Mutating a minibinder against the AlkX C-terminal domain

The target was the HTH-type transcriptional regulator AlkX C-terminal Actinobacteria domain-containing protein of Mycobacterium riyadhense. Its site comprised the N-terminus and nearby helices and loops, mixing hydrophobic and charged side chains.

Target sequence: MRNFLTDLDRLIEPLEDPEEMIVEGFVFTQHAARSHRLLQRMIESEPELALPWFTVQGAPIITEATEFLAARVARDADESRSTPELLATAEIVVRLIVSFSLTSKVIIDLDDDESTRTFARRYFVPMLVVPESADTPMKARHPLPT

Starting 66-residue minibinder: PPNLEALKEIKAAFIKLSAENPDDDDDEYYEKLIADGYSREDVAAVFFYLYFFPNSDDFDEFFAKQ

This is the structural model for those sequences.
Amino acid sequence: MRNFLTDLDRLIEPLEDPEEMIVEGFVFTQHAARSHRLLQRMIESEPELALPWFTVQGAPIITEATEFLAARVARDADESRSTPELLATAEIVVRLIVSFSLTSKVIIDLDDDESTRTFARRYFVPMLVVPESADTPMKARHPLPT
Amino acid sequence: PPNLEALKEIKAAFIKLSAENPDDDDDEYYEKLIADGYSREDVAAVFFYLYFFPNSDDFDEFFAKQ
């Protein structure tokens, strides 16, 4: 019996860079969505059994994936970055990934790995990885109100 | 509420089928359980749980809330 998060963790565990974790994790997710025969069959042929798990009853799956993502990104940075803000941003990314997995090929085309990597670098990485130099370039000061 | 005993039987059967048939795909385990007479709704629910939740210790509690 395959488990999605276990297989994803095996892929990203040896990666040290949170950017690479996000990028390669998204590539893996898109491959899993396209290649898992039972999952595809369930969505296509038994949508009344499958779709609630990702929509009206989707909170447990979204929560599990959100916590997984936030923990991996925070583990390569300060553990204090598993904050409410990081969890909220991770939830937004997870919800987008679920949406791309359920409805593919509208305007954004994620069919090939390089397009998928380019998308994740452009849109997901900036949401999850905060640049260190943006808040401490010189002396320590209180944060600006913005 | 779902029939928790049936769900627990299906969980055990998925685990056994995968351990005994590691070259088979999840689709083949699903079909064997349907052929054994389990309902599609119950087998699908157990599949989604096992596929998306890496720690199955909360299985009984999860389905008791459904």

All structures and effects were computed from predicted complexes, not measured. Each candidate was built on and compared with the baseline, the best design up to that point. Residues belong to the binder unless marked as the target's.

1. Asp25Gly, Asp26Gly and Pro54Leu presumably made the binder inferior to the starting design in predicted binding. The glycines gave up salt bridges to target Arg2 and Arg37 and a hydrogen bond to target His36. Leu54 kept contact with target Leu5 and added a backbone hydrogen bond to target Glu64, apparently too little to compensate.

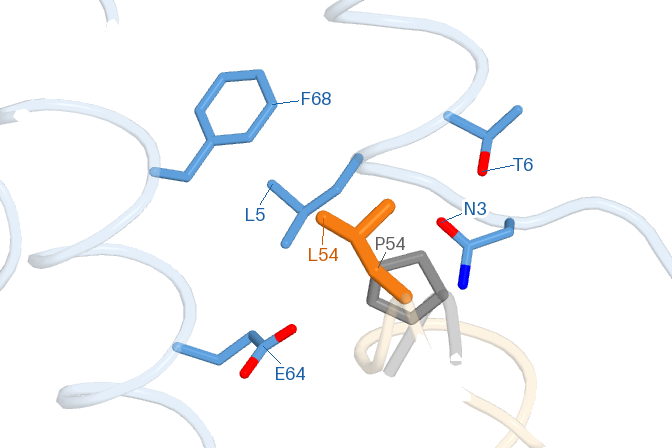
Pro54Leu near target Leu5 and Glu64, with the old side chain gray, the new one orange and target residues blue. Here and below, any dashes link polar atoms that lie close in one sampled model; the description keeps to bonds found in a majority of the models.

2. Arg40Trp, Phe47Leu and Phe63Gln sharply lowered predicted affinity. Arg40 had formed a salt bridge with target Glu46, Phe47 had rested on target Met1, His36 and Leu38, and Phe63 on target Trp53. The variant could not be placed reliably, so its contacts offered no explanation.

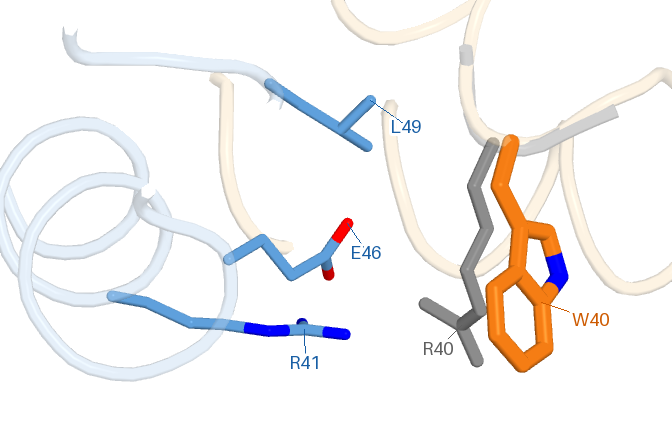
Arg40Trp, laid onto the earlier design's pose, near target Arg41, Glu46 and Leu49.

3. The Phe14Val, Phe52Tyr and Phe53His variant was predicted to bind far less tightly than the baseline. Val14 and Tyr52 kept their predecessors' partners, but His53 lost target Pro60 and Ile61. That lost packing may have mattered, as may placing a tyrosine hydroxyl among hydrophobic target Phe4, Phe54 and Ile61.

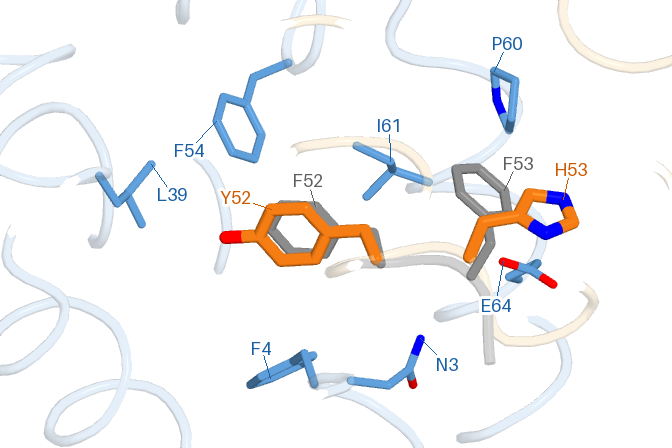
Phe52Tyr and Phe53His near target Phe4, Phe54, Pro60, Ile61 and Glu64.

4. For Asp27Leu with Ala44Leu, the predicted binding outlook was positive. Leu27 traded a salt bridge with target Arg41 for packing across target Arg37, Leu38 and Arg41; arginine's long stem can serve as a nonpolar surface. Leu44 kept target Met42 and Leu49 and also reached target Ala50. Wider hydrophobic coverage plausibly explained the gain, and both mutations entered the baseline.

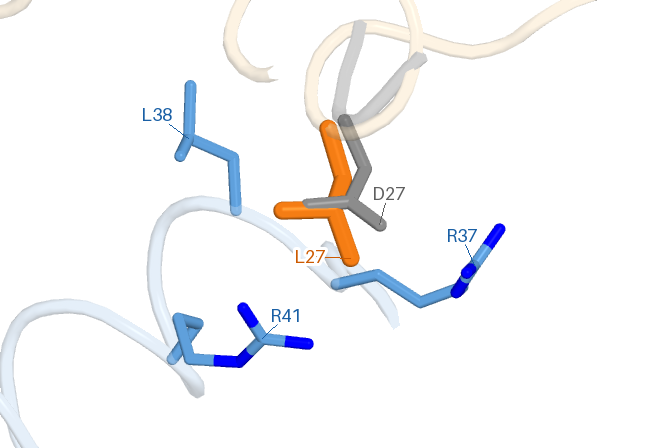
Asp27Leu beside target Arg37, Leu38 and Arg41.

5. Arg40Lys, Glu41Arg and Leu44Phe together were an affinity-enhancing change in the model. Lys40 preserved the salt bridge to target Glu46, and binder Arg41 lay on target Leu49 as the glutamate had. Phe44 left target Leu49 but added target Leu39 and Trp53, suggesting that a broad ring filled this hydrophobic patch better, although it was not tested alone. All three were carried forward.

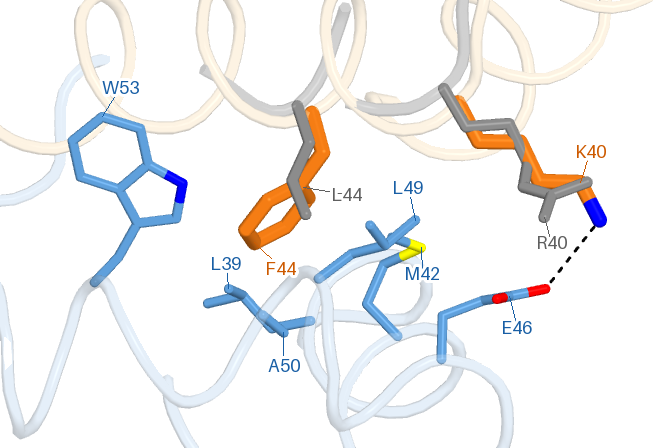
Leu44Phe and Arg40Lys near target Leu39, Met42, Glu46 and Trp53.

6. In predicted binding, Phe44Ile, Phe48Tyr and Tyr51Val left the binder far inferior to the baseline. Ile44 no longer reached target Leu39 or Trp53. Val51 kept its backbone hydrogen bonds to target Asn3 and Phe4 but lost the ring's packing on those residues and on target His36 and Leu39. These losses seemingly outweighed a new hydrogen bond from Tyr48 to the backbone of target Trp53.

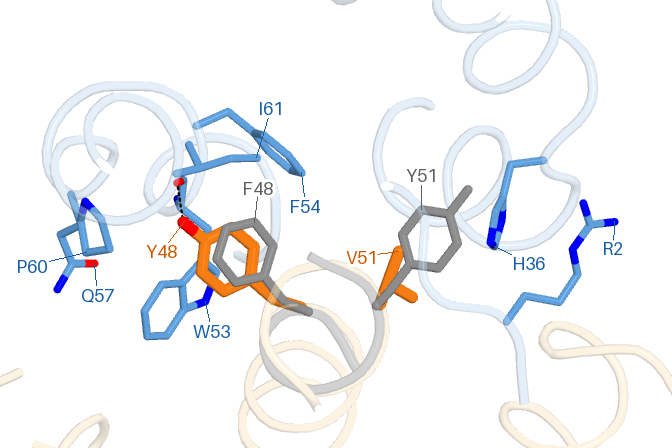
Tyr51Val and Phe48Tyr near target His36, Trp53, Phe54 and Ile61.

7. Leu27Val, Glu31Lys and Phe48Thr lowered predicted affinity relative to the baseline. The shorter Val27 lost target Arg41, while Lys31 replaced a salt bridge to that arginine with a nearby like charge. Thr48 held target Trp53 but not target Phe54 or Ile61. Both repulsion and reduced packing could have contributed.

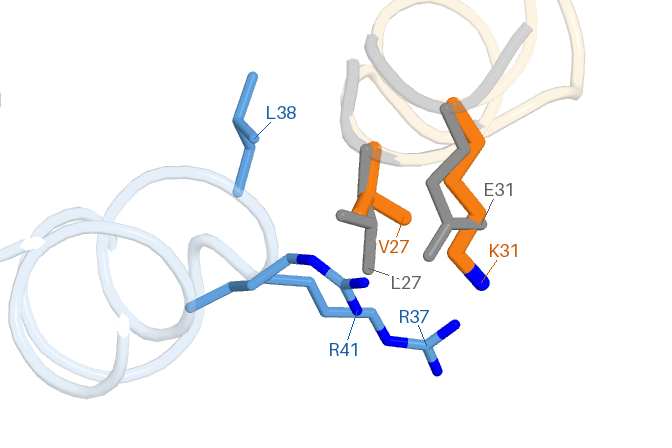
Leu27Val and Glu31Lys beside target Arg37, Leu38 and Arg41.

8. The Asn3Asp and Phe48Leu variant was predicted to bind about as tightly as the baseline, which was retained. Binder position 3 made no consistent contact in either form. Leu48, like Thr48, packed only against target Trp53, so this position's reach to target Phe54 and Ile61 appeared dispensable.

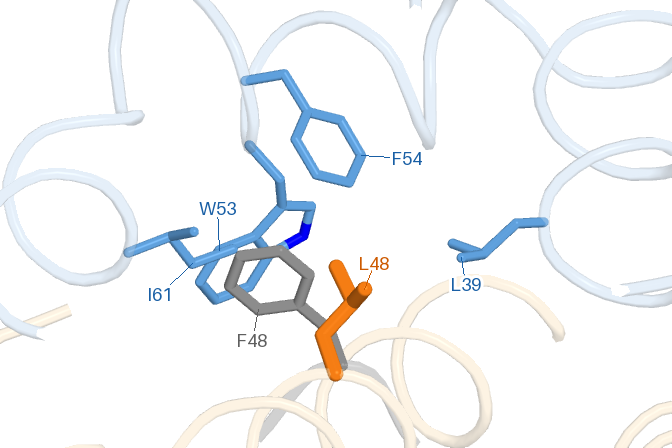
Phe48Leu near target Trp53, Phe54 and Ile61.

9. For Leu27Asn, Lys40Arg and Tyr51Leu, the predicted outlook was strongly negative. Asn27 hydrogen-bonded to target Arg41 and the backbone of target Arg37 but left target Leu38. Arg40 still paired with target Glu46, yet came near the like-charged target Arg41. Leu51 kept its backbone bonds and packing on target Phe4 but lost target His36 and Leu39, hinting again at the value of a ring.

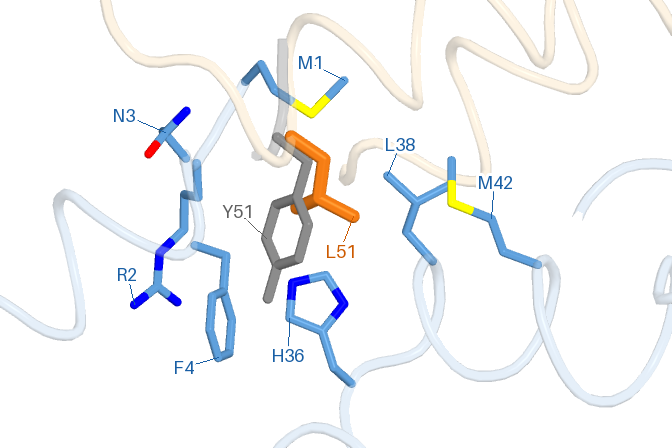
Tyr51Leu near target Asn3, Phe4 and His36.

10. Arg41Glu with Phe48Met was an essentially affinity-neutral change in the model and was not kept. Binder position 41 lay against target Leu49 with either charge, suggesting that its charge had contributed little in candidate 5. The flexible, nonpolar Met48 retained target Trp53 and Phe54, losing target Ile61 at no evident cost.

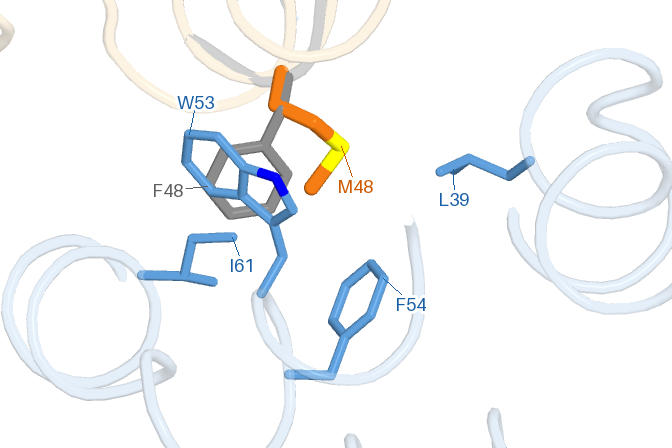
Phe48Met near target Trp53, Phe54 and Ile61.

11. Leu27Glu, Phe44Ala and Phe53Ile presumably made the binder much poorer than the baseline in modelled binding. Glu27 formed salt bridges with target Arg37 and Arg41, and Ile53 kept the phenylalanine's partners, target Asn3, Pro60, Ile61 and Glu64. Ala44, however, lost target Leu39, Ala50 and Trp53. The new charge pairs apparently could not offset the emptier patch, though the other mutations may have carried costs too.

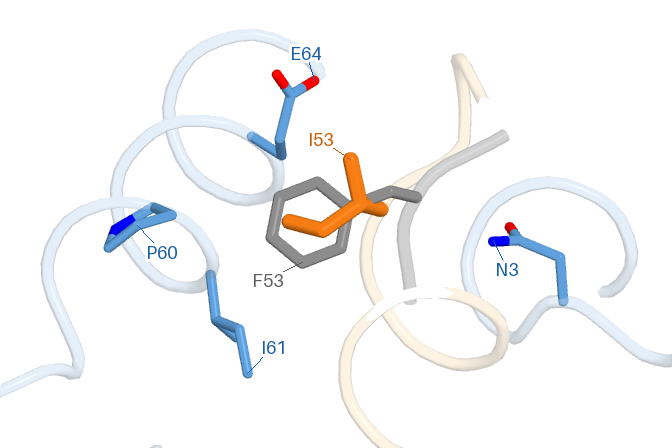
Phe53Ile near target Asn3, Pro60, Ile61 and Glu64.

12. Against the baseline, Ala45Gly, Phe48Tyr and Tyr51Gln reduced predicted affinity. Gly45 only grazed target Trp53, where alanine had packed, and glycine also tends to destabilize helices. Tyr48 again bonded to the backbone of target Trp53. Gln51 replaced ring packing with hydrogen bonds to the backbone of target Arg2 and Phe4, which may explain why the decline was milder than in candidates 6 and 9.

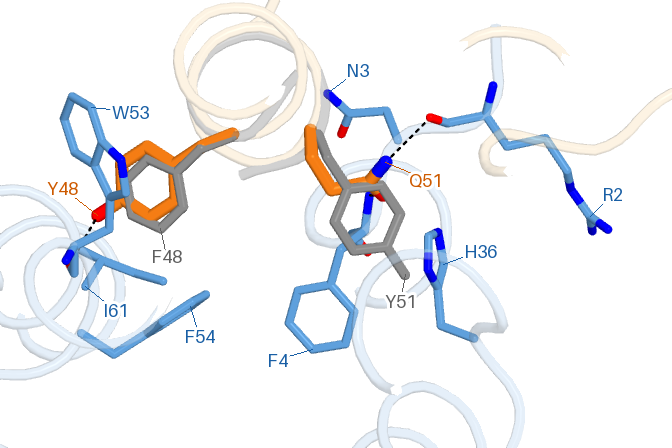
Tyr51Gln and Phe48Tyr near target Arg2, Phe4, His36 and Trp53.

13. The complex carrying Glu28Ala, Phe44Gln and Phe62Leu was predicted to be less tight than the baseline. Glu28 had only brushed target Arg37, so its removal changed little at the interface. Gln44 hydrogen-bonded to target Glu46 but lost target Leu39, Ala50 and Trp53. Leu62 kept target Pro60 but also left target Trp53, so thinner coverage of that tryptophan was a plausible cause.

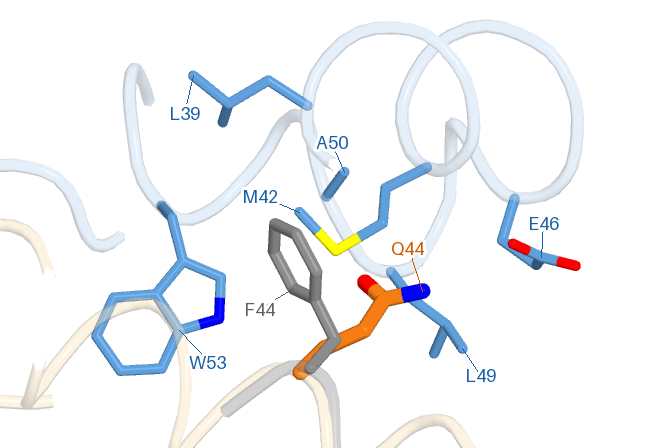
Phe44Gln near target Leu39, Met42, Glu46 and Trp53.

14. For Glu31Pro with Phe47Tyr, the computed binding outlook was markedly negative. Pro31 removed the salt bridge to target Arg41 and may have distorted the binder's second helix. Tyr47 lost target Leu39, touched target Met1 and hydrogen-bonded to target His36. Meanwhile, Asp26 lost its own bond to that histidine, and Asp25 its salt bridge to target Arg37. Either mutation could have disturbed this polar network.

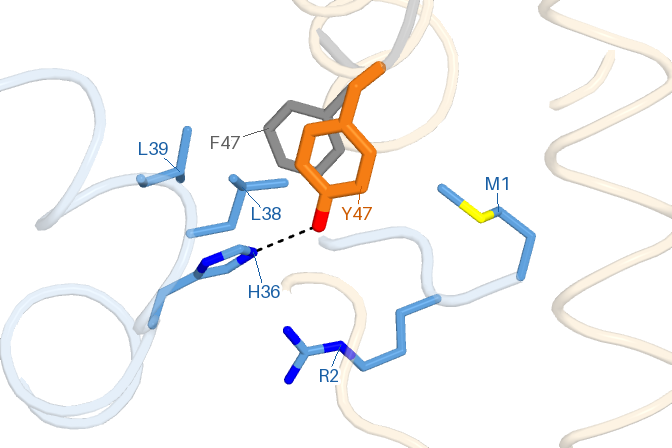
Phe47Tyr near target Met1, His36, Leu38 and Leu39.

15. Glu28Gln, Tyr51Phe and Gln66Lys were predicted to be roughly affinity-neutral and were not adopted. Gln28 made no lasting contact, and Lys66 left target Trp53 to skim target Gln57. Phe51 preserved the backbone bonds and the packing on target Phe4, His36 and Leu39, implying that the ring mattered more than the hydroxyl.

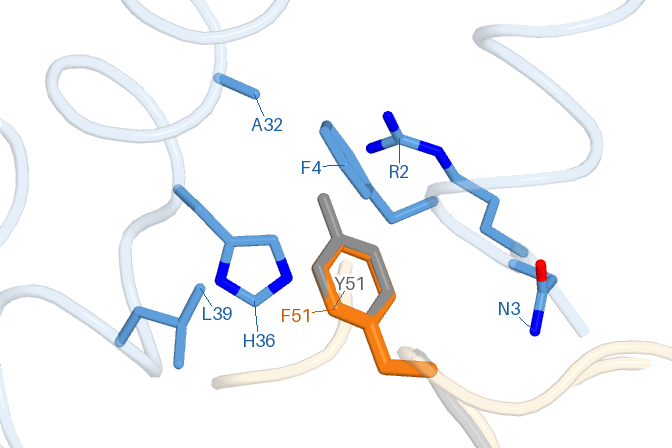
Tyr51Phe near target Asn3, Phe4, His36 and Leu39.

16. Leu27Met and Phe52Val made the binder inferior to the baseline in predicted binding. Met27 covered the same target residues as leucine. Val52 kept target Ile61 but could not reach target Phe4, Leu39 or Phe54, making an underfilled hydrophobic pocket the likelier cause.

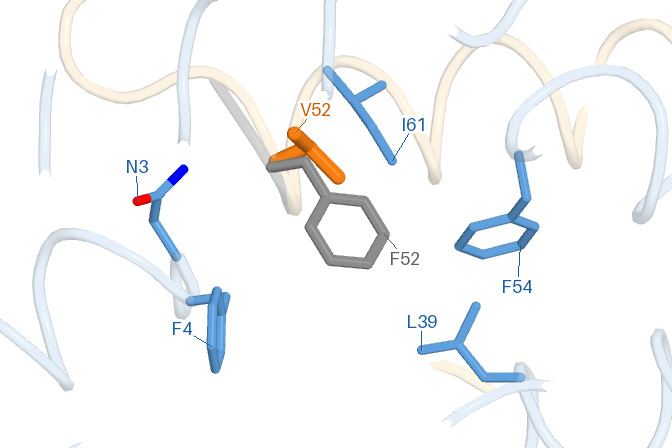
Phe52Val near target Phe4, Leu39, Phe54 and Ile61.

17. Tyr30Trp, Tyr51Ile and Pro54Ile greatly lowered predicted affinity. Trp30 stayed on target Leu38 and Met42, while Ile54 gained packing on target Asn3 and Leu5 and a backbone bond to target Glu64. Ile51 retained only its backbone hydrogen bonds, consistent with the declines seen whenever this position lost its ring.

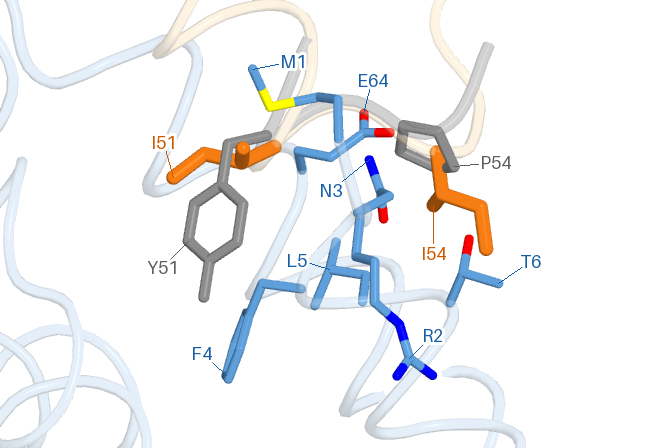
Tyr51Ile and Pro54Ile near target Asn3, Phe4, Leu5 and Glu64.

The best design overall was candidate 5, which differed from the start by Asp27Leu, Arg40Lys, Glu41Arg and Ala44Phe. It was predicted to bind far better than the starting design, with a confidently modelled interface.

Final sequence: PPNLEALKEIKAAFIKLSAENPDDDDLEYYEKLIADGYSKRDVFAVFFYLYFFPNSDDFDEFFAKQ

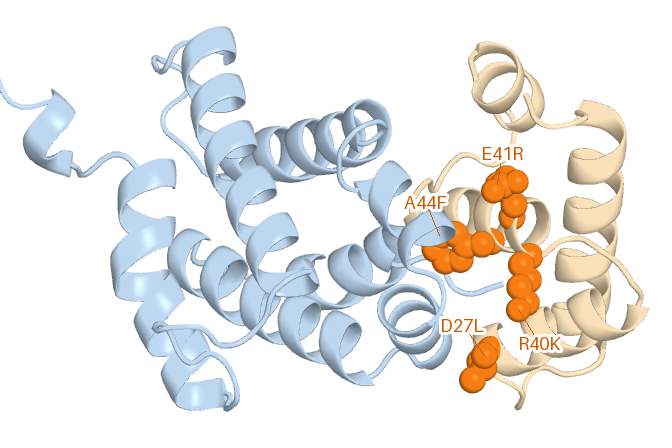
The final complex, with the target pale blue, the binder pale orange and side chains that differ from the start as orange spheres.

The predictions favored a hydrophobic, largely aromatic face on the binder's third helix, though combined mutations left individual contributions uncertain. The best design placed Phe44 against target Leu39, Met42, Ala50 and Trp53, and Phe52 against target Phe4, Leu39, Phe54 and Ile61. Position 51 suited tyrosine or phenylalanine, packing on target Phe4, His36 and Leu39 while its backbone bonded to the target's N-terminal segment. Phe47 and Phe53 flanked this core and were never replaced without a predicted loss. Position 48 was more forgiving, accepting leucine or methionine.

At the rim, the predictions favored leucine at 27 across target Arg37, Leu38 and Arg41, acidic residues at 25, 26 and 31 facing target Arg37, His36 and Arg41 respectively, and a positive charge at 40 facing target Glu46. They disfavored candidates that shrank the core rings at 44, 51 or 52, traded packing for polar bonds, brought positive charge close to target Arg41, or put glycine or proline at helical contact positions.